# Fitting a nanobody to the molybdopterin synthase sulfur carrier subunit

The surface this nanobody covers is a largely hydrophobic patch of beta strands, bordered by loops and a flexible C-terminal tail. It belongs to the sulfur carrier subunit of mammalian molybdopterin synthase. Nothing here is measured: all structures and effects on binding are computed.

Target sequence: MFFLLYFAKSAEITGICSETISVPQEIKALQLWNEIETRHPILADVRNQVIFAVRQEYVELGDQLLLLQSGDEVAIIPPISGG

Starting nanobody: EVQLLESGGGLVQAGDSLRLSCAASGRTSRNYIIGWFRQAPGKEREFVAAILLIAGRAYYADSVKGRFTISRDNAKNTVYLQMNSLKPEDTAIYYCAAVSLEDLDDAKDGDAYAYWGQGTQVTVSS

Co-folded model of the target and the binder:
Amino acid sequence: MFFLLYFAKSAEITGICSETISVPQEIKALQLWNEIETRHPILADVRNQVIFAVRQEYVELGDQLLLLQSGDEVAIIPPISGG
Amino acid sequence: EVQLLESGGGLVQAGDSLRLSCAASGRTSRNYIIGWFRQAPGKEREFVAAILLIAGRAYYADSVKGRFTISRDNAKNTVYLQMNSLKPEDTAIYYCAAVSLEDLDDAKDGDAYAYWGQGTQVTVSS
């Protein structure tokens, strides 16, 4: 059981600030994103723009293997430029 | 309301290192971006570095990339700026600043930051 946290525009898009999700503890970052997107299809529009973080560490969407622990937090954060 | 207090400034020689701290208190939140800005005498305030507390993602001015590292300790509500290979042109008052990620599009935009510390002096002698 893991927690999804939606910040700012991501919360506006989904209509919620948080929810729980159940996925395999061992999962690729992109696979985790795809599961989230299945729950909230509108997030597909911002896939390449959001900052994705696990346990308060940002994560590139791709083949990175995540080892999730019960109670872990996954944050979906709107883009912030830094020039 | 958030209060920010910088520390760690001082007088050093060119090539030395310093570590600045920014301690946040009050109604802090993980949804803040904490930034460092600096202002030398007679110059405009310029962006140095910023960190997104909920993700640890860092942003740097080109002039400091490779020499400065920003980091955070969310348990202590503190952000650090490690300054290596210091140059006389790094001499300035360094300010930390905070803003909610809801209110910021560009980490370098100092006008968007809502809360500011009092500053700490860094002087680099040749």
């Amino acid at each position: 059981m893991f927690f999804l946290l939606y910040f700012a525009k991501s919360a506006e898009i989904t209509g919620i600030c948080s929810e729980t999700i159940s996925v395999p503890q061992e999962i690729k970052a992109l696979q985790l994103w795809n599961e989230i997107e299945t729950r909230h299809p509108i997030l597909a529009d911002v896939r390449n723009q959001v900052i994705f973080a696990v346990r308060q560490e940002y994560v590139e969407l791709g083949d990175q293997l995540l080892l999730l622990q019960s109670g872990d937090e996954v944050a979906i954060i709107p883009p912030i430029s830094g020039g | 309301e958030v209060q920010l207090l910088e520390s760690g400034g001082g007088l050093v020689q060119a090539g030395d290192s310093l570590r600045l701290s920014c301690a946040a208190s009050g109604r802090t939140s993980r949804n803040y971006i904490i930034g460092w800005f600096r202002q030398a005498p007679g110059k405009e305030r310029e962006f140095v570095a910023a960190i997104l507390l909920i993700a640890g993602r860092a942003y740097y001015a080109d002039s400091v990339k490779g020499r400065f590292t920003i980091s955070r300790d969310n348990a202590k509500n503190t952000v650090y700026l490690q300054m290596n290979s210091l140059k006389p042109e790094d001499t300035a008052i360094y300010y930390c600043a905070a803003v909610s990620l809801e209110d910021l599009d560009d980490a370098k935009d100092g006008d968007a930051y809502a809360y500011w510390g009092q500053g700490t002096q860094v002087t680099v002698s040749s």

Residues are numbered sequentially along each chain, without an antibody numbering scheme. Edits are always in the binder. Each mutant is made from the working design, the best so far, and its edits are kept only if it outperforms that design.

## The rim near target Tyr58 and Ala8

Is p.Ala55Ser/p.Glu102Asn tolerated without loss of predicted affinity? Ala55 in CDR2 rests on target Tyr58, their backbones hydrogen bonded, and Glu102 in CDR3 lies against target Ala8.

No, predicted affinity is lost, and no reliable pose emerges. A hydroxyl beside the aromatic ring or a shorter, uncharged residue at 102 could be responsible.

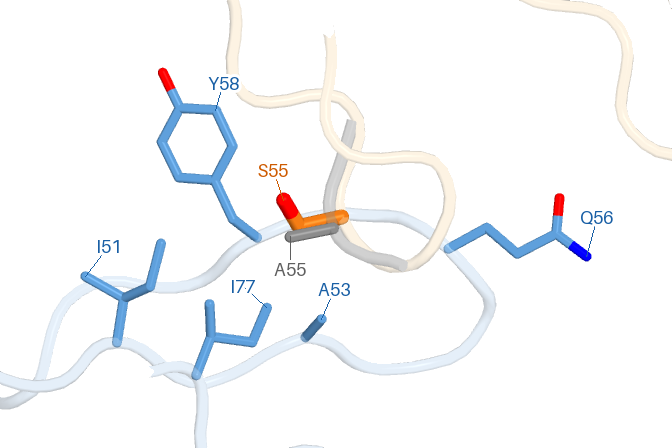
The p.Ala55Ser edit near target Gln56 and Tyr58, with the old side chain gray, the new one orange and target residues blue. Only one of the repeated predictions is pictured each time, with dashes for its possible hydrogen bonds; the description keeps to bonds found in a majority of the models.

Is p.Gly56His/p.Glu102Trp modelled as a better binder, a worse one or an equivalent? Gly56 in CDR2 grazes target Gln56, while Glu102 meets target Ala8.

A much worse binder, by prediction, with no dependable placement. Both edits add rings at the rim, where one or both may lack room.

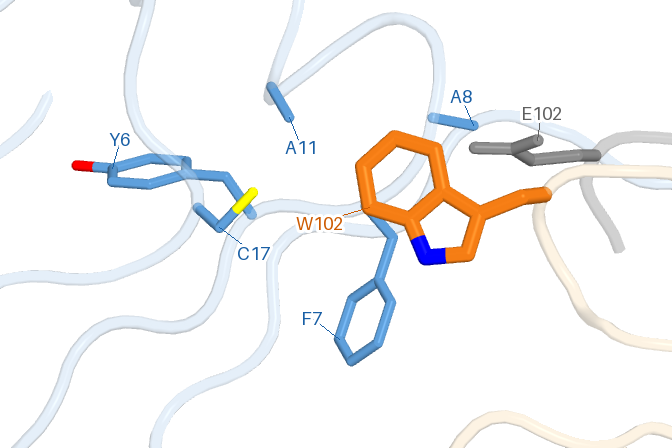
The p.Glu102Trp edit beside target Phe7, Ala8 and Ala11.

## The Phe7 patch and the tail

Does p.Leu53Gln/p.Leu101Phe/p.Asp106Leu improve predicted binding, or is it a liability? Leu53 in CDR2 skims target Gln56. In CDR3, Leu101 sits on target Phe7, Ile77 and Pro78, and Asp106 brushes target Ser81 and Gly82.

Neither; the prediction is about neutral. Gln53 stays peripheral, Phe101 additionally reaches target Ile80, and Leu106 settles against Ser81 and Gly82. However, binder Leu52, Arg57 and Lys108 lose their respective contacts with target Ile77, Ile51 and Gly82, perhaps cancelling the gains.

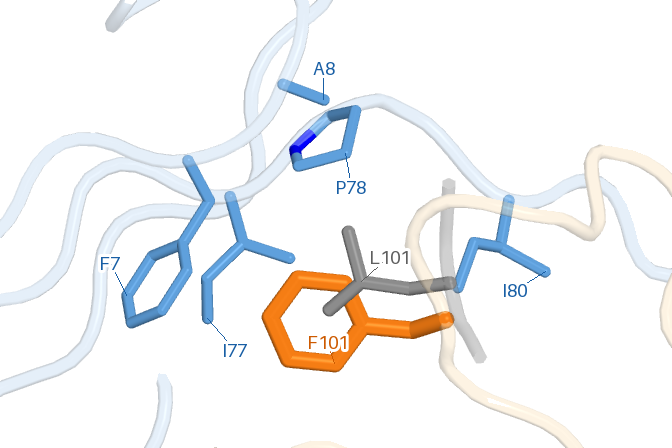
The p.Leu101Phe edit among target Phe7, Ile77, Pro78 and Ile80.

What would you expect from p.Asp106Arg/p.Ala107Ile/p.Lys108Tyr? These CDR3 residues follow the target's tail: Asp106 lightly meets Ser81 and Gly82, Ala107 pairs its backbone with Ser81, and Lys108 leans on Gly82.

Expect weaker binding, likely. The pose is uncertain, but backbone pairing requires a close approach, which three bulkier residues could obstruct.

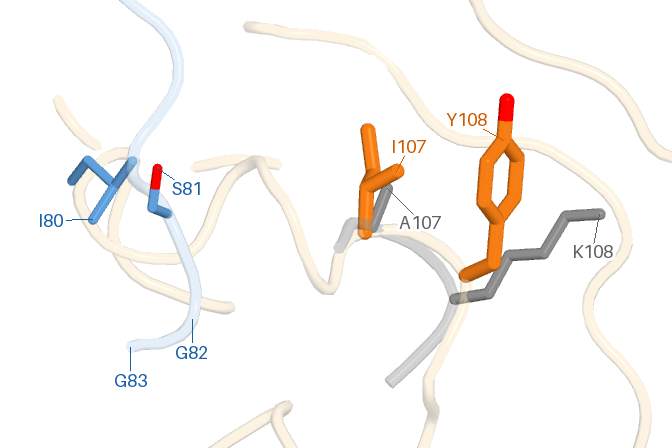
The p.Ala107Ile/p.Lys108Tyr edits along target Ile80 to Gly83.

Does predicted affinity survive p.Asn31Met/p.Ile54Asn? Asn31 in CDR1 touches target Phe7, and Ile54 in CDR2 covers both Phe7 and Ile77.

No, it falls sharply, leaving no credible pose. A polar amide is probably a poor cover for this greasy patch, though the longer Met31 may share the blame.

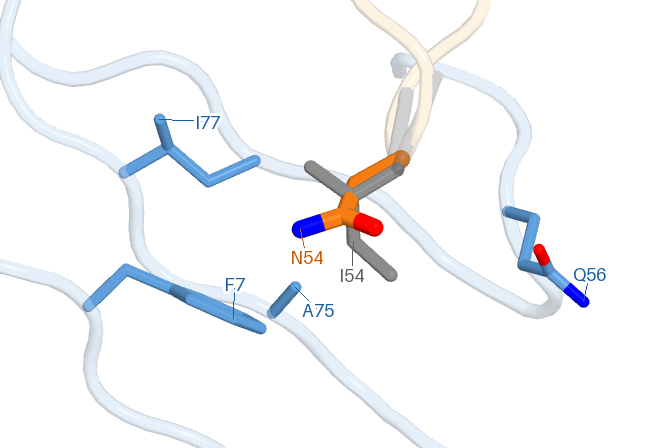
The p.Ile54Asn edit, overlaid on the earlier pose, near target Phe7 and Ile77.

Evaluate p.Arg30Leu/p.Leu101Met: better, worse or equivalent in the model? Arg30 in CDR1 forms a salt bridge with target Glu73, and Leu101 lies over target Phe7, Ile77 and Pro78.

Roughly equivalent in predicted binding. Leu30 gives up the bridge and only grazes target Gln56, while Met101 trades Pro78 for Ile80. Binder Ile54 picks up target Ala75, and Lys108 hydrogen bonds to the target's Gly82 backbone. The salt bridge seems dispensable, or these gains offset it.

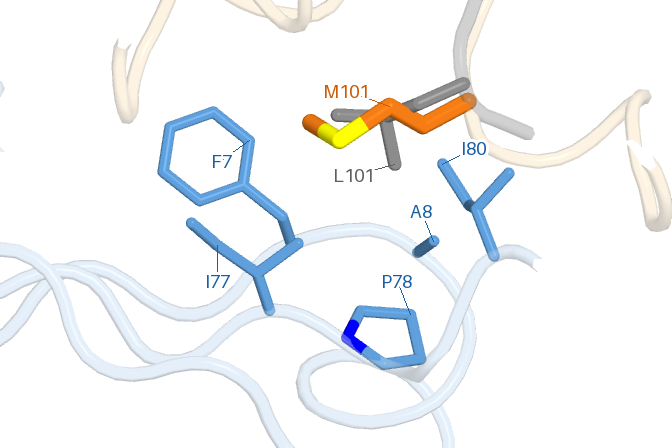
The p.Leu101Met edit against target Phe7, Ile77 and Ile80.

Would p.Tyr59Asn/p.Asp105Val help or hinder predicted binding? Tyr59 in CDR2 lies along target Ile80, Ser81 and Gly82, hydrogen bonding to the Ile80 backbone. Asp105 in CDR3 uses its backbone to hydrogen bond with target Ser81.

It is a severe predicted liability, without a trustworthy pose. Asn59 may be too short to hold the tail, and branched Val105 could disturb the loop's backbone pairing.

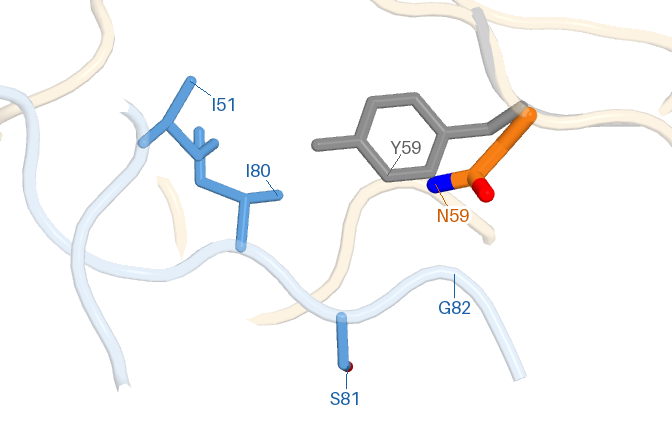
The p.Tyr59Asn edit, overlaid on the earlier pose, beside target Ile80, Ser81 and Gly82.

What should happen with p.Gly56Arg/p.Leu101Arg? Gly56 hardly meets target Gln56, whereas Leu101 nestles against target Phe7, Ile77 and Pro78.

Expect far weaker binding. No convincing pose is found, plausibly because Arg101 brings a charge into a nonpolar patch. The role of Arg56 cannot be separated out.

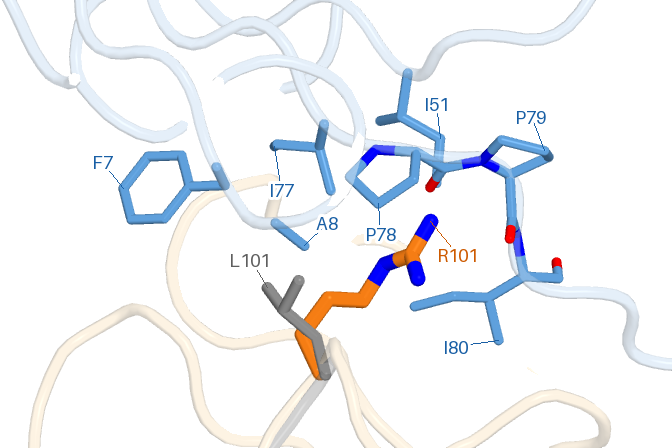
The p.Leu101Arg edit, overlaid on the earlier pose, among target Phe7, Ile77 and Ile80.

Is p.Asp106Arg/p.Ala107Leu tolerated in the prediction? Asp106 skirts target Ser81 and Gly82, and Ala107 shares a backbone hydrogen bond with Ser81.

No, much of the computed affinity is lost, and the placement is unreliable. Lys108 is intact this time, so the charge reversal at 106, the bulk at 107, or both appear sufficient to disrupt the fit.

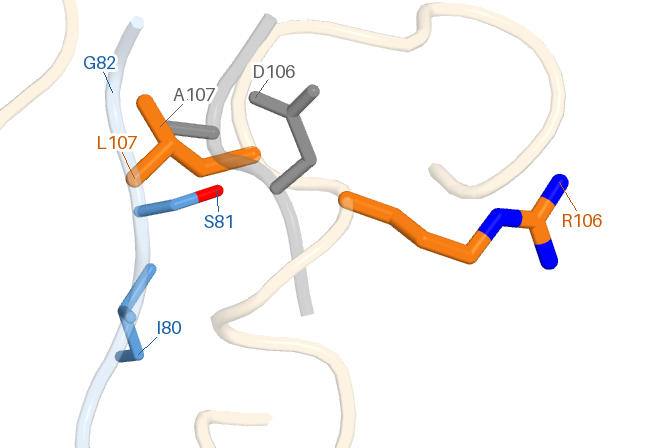
The p.Asp106Arg/p.Ala107Leu edits, overlaid on the earlier pose, by target Ile80, Ser81 and Gly82.

How does p.Asn31Leu/p.Ile54Tyr/p.Ala107Leu compare: better, worse or equivalent? Asn31 and Ile54 share target Phe7, Ile54 also reaches target Ile77, and Ala107 pairs with target Ser81.

It is predicted to be a far worse binder, with no settled pose. Tyrosine may overfill the space beside Phe7, but Leu31 and the recurring Leu107 are also suspects.

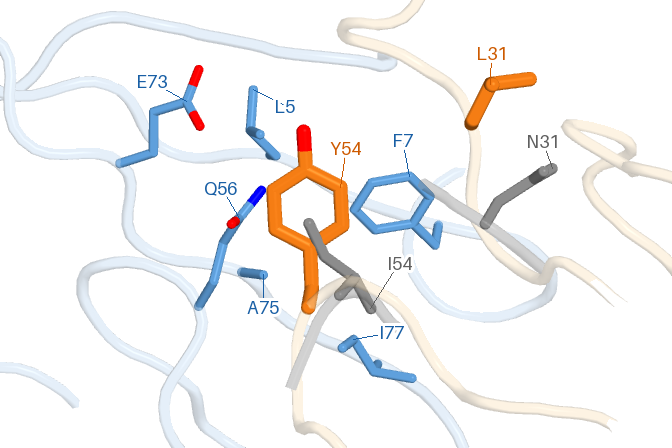
The p.Asn31Leu/p.Ile54Tyr edits near target Leu5, Phe7 and Ile77.

## The isoleucine cluster and its borders

Is p.Leu52Phe/p.Gly56Ala/p.Lys108Trp a predicted improvement or a liability? Leu52 in CDR2 fits among target Ile51, Ile77 and Ile80. Gly56 skims target Gln56, and Lys108 rests on target Gly82.

A serious liability, according to the model, which cannot place it reliably. A rigid ring may crowd the three isoleucines, although the other edits could contribute.

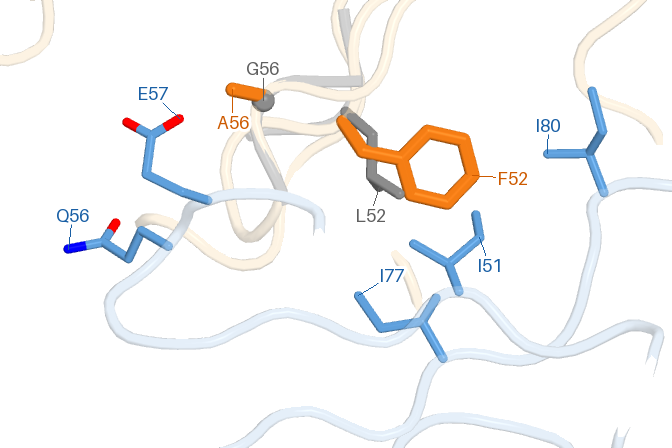
The p.Leu52Phe/p.Gly56Ala edits near target Ile51, Gln56, Ile77 and Ile80.

What would you expect if p.Tyr59Arg/p.Glu102Asp/p.Asp106Glu were applied? Tyr59 lines target Ile80 through Gly82, Glu102 touches target Ala8, and Asp106 brushes the tail.

Expect much weaker binding, with the pose in doubt. The acidic swaps are chemically mild, so suspicion falls on Arg59, which would sit near binder Arg57. Shortening residue 102 could also matter.

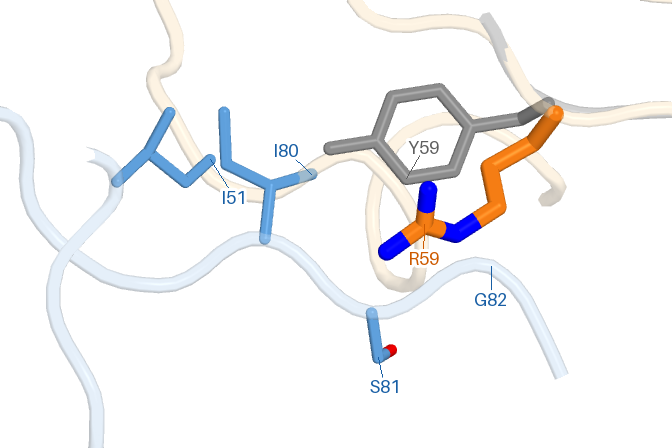
The p.Tyr59Arg edit, overlaid on the earlier pose, near target Ile51, Ile80 and Ser81.

Can the binder take p.Tyr59Glu/p.Leu101Tyr without losing predicted affinity? Tyr59 hydrogen bonds to the target's Ile80 backbone and covers the tail, while Leu101 covers target Phe7, Ile77 and Pro78.

No, the predicted loss is large and no firm pose remains. Phenylalanine was accommodated at 101, so tyrosine's hydroxyl may be unwelcome there. Removing the ring at 59 may also cost packing.

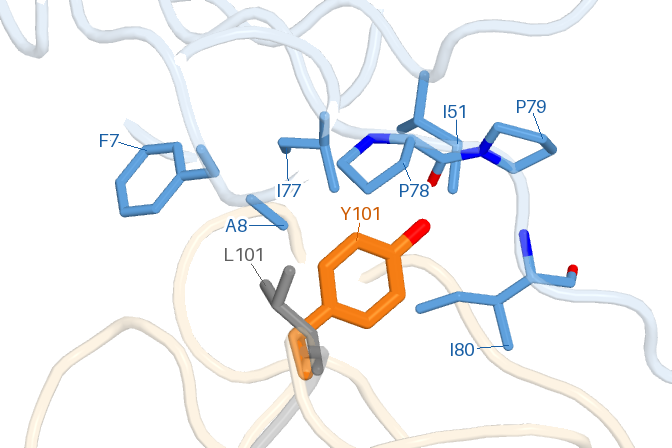
The p.Leu101Tyr edit, overlaid on the earlier pose, among target Phe7, Ile77 and Pro78.

Evaluate p.Arg57Tyr/p.Tyr59Glu/p.Asp106Glu: a better, worse or equivalent predicted binder? Arg57 in CDR2 lies on target Ile51 and Tyr58, Tyr59 follows target Ile80 through Gly82, and Asp106 only just reaches the tail.

A better binder, as modelled, and it becomes the working design. Tyr57 keeps both contacts and adds target Ile80. Glu59 touches Ile80 and hydrogen bonds to Ser81, while Glu106 rests on Ser81 and hydrogen bonds to the Gly82 backbone.

The surroundings shift too. Target Ile80 leaves binder Ile33 and Leu52, gaining packing from Leu104 and a backbone hydrogen bond from Ala107. Binder Ile54 gains target Gln56, and Ala55 stops packing against target Tyr58. Both glutamates appeared in poorer mutants, so context matters: perhaps Tyr57 replaces the aromatic cover lost at 59.

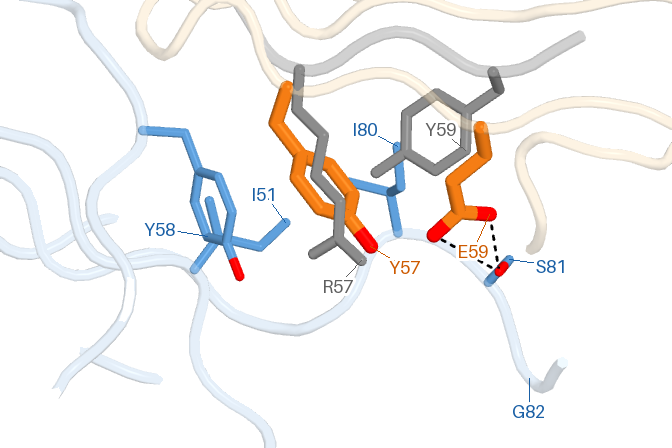
The p.Arg57Tyr/p.Tyr59Glu edits beside target Ile51, Tyr58, Ile80 and Ser81.

## Across the patch and along the tail

Does p.Asn31Thr/p.Lys108His improve predicted binding, or is it a liability? Asn31 touches target Phe7. Lys108 now rests on target Ser81 and hydrogen bonds to the Gly83 backbone.

It improves predicted binding, and both edits join the working design. Thr31 stays on Phe7, and His108 stays on Ser81 without the hydrogen bond. Binder Ile54 also lets go of target Gln56. These contacts do not explain the gain, though threonine's methyl group may suit the aromatic ring.

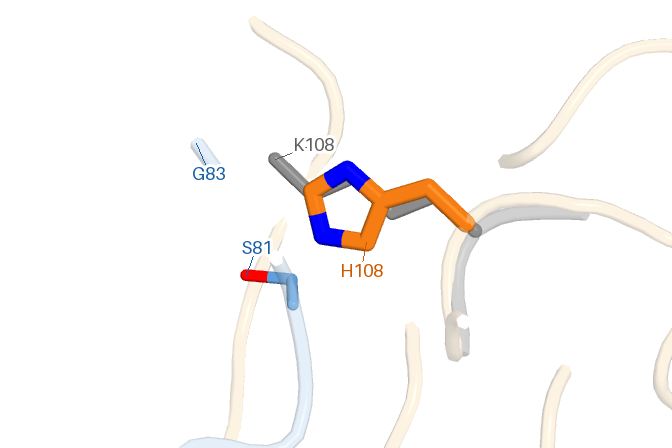
The p.Lys108His edit near target Ser81 and Gly83.

What would you expect from p.Leu52His/p.Leu101Met/p.Glu106Asp? Leu52 now meets target Ile51 and Ile77, and Leu101 meets target Phe7 and Ile77. Glu106 lies on target Ser81 and bonds to the Gly82 backbone.

Expect far weaker binding; the model offers no secure pose. Since Met101 was accommodated earlier, likelier causes are a polar ring among the isoleucines or an Asp106 too short to keep the hydrogen bond.

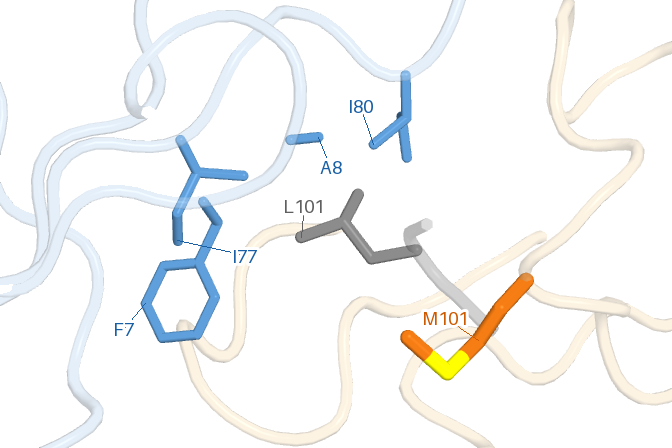
The p.Leu101Met edit, overlaid on the earlier pose, near target Phe7, Ile77 and Ile80.

Is p.Leu52Val/p.Gly56Asn/p.Leu101Ile tolerated without loss of predicted affinity? Leu52 touches target Ile51 and Ile77, Gly56 grazes target Gln56, and Leu101 sits on target Phe7 and Ile77.

Yes, and predicted affinity even improves, so all three edits are kept. Val52 shifts to target Ile80, Ile101 retains both partners, and Asn56 lies against target Glu57 and hydrogen bonds to it. That bond is a plausible contributor, though no mutant isolates it. Position 56 evidently need not be glycine.

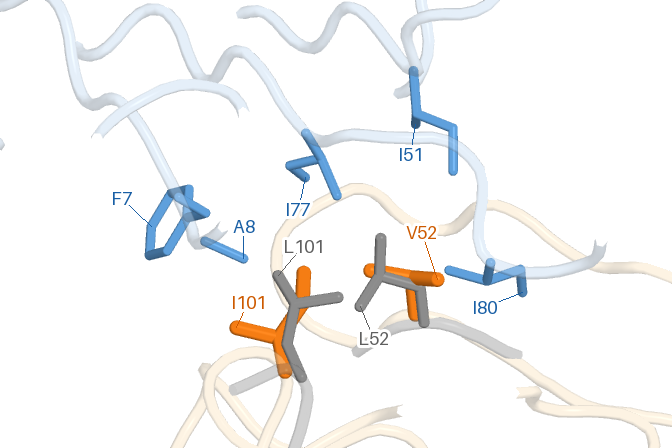
The p.Leu52Val/p.Leu101Ile edits among target Phe7, Ile51, Ile77 and Ile80.

## The whole interface

This last mutant is the best overall, with a confidently modelled interface and far better predicted binding than the start. It carries p.Asn31Thr/p.Leu52Val/p.Gly56Asn/p.Arg57Tyr/p.Tyr59Glu/p.Leu101Ile/p.Asp106Glu/p.Lys108His.

Final nanobody: EVQLLESGGGLVQAGDSLRLSCAASGRTSRTYIIGWFRQAPGKEREFVAAIVLIANYAEYADSVKGRFTISRDNAKNTVYLQMNSLKPEDTAIYYCAAVSIEDLDEAHDGDAYAYWGQGTQVTVSS

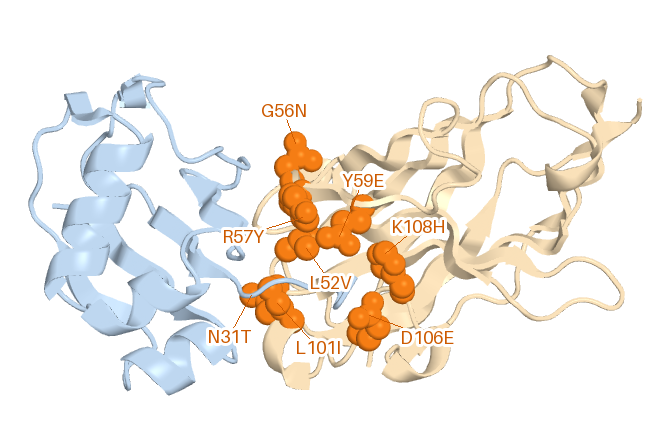
The final complex, with the target pale blue, the binder pale orange and side chains that differ from the start as orange spheres.

The predictions favor compact side chains over the target's hydrophobic patch: binder Thr31, Ile54 and Ile101 on Phe7, with Ile101 also on Ile77. Binder Val52 and Leu104 cover target Ile80, and aromatic Tyr57 spans target Ile51 and Tyr58.

At the edges, they favor polar partners. Binder Asn56 and framework Arg72 engage target Glu57, Glu102 bonds to the target's Ala8 backbone, and Arg30 bridges to target Glu73, though that link seems less essential. Along the tail, Glu59 and Glu106, in company with Tyr57, bond to target Ser81 and Gly82, with His108 resting alongside. Small alanines at 55 and 107 pair their backbones with target Tyr58 and Ile80.

The predictions disfavor rings at binder position 52, asparagine or tyrosine at 54, arginine or tyrosine at 101, arginine at 106, and bulk at 107. Every mutant combines edits, so these cautions are inferences from combinations.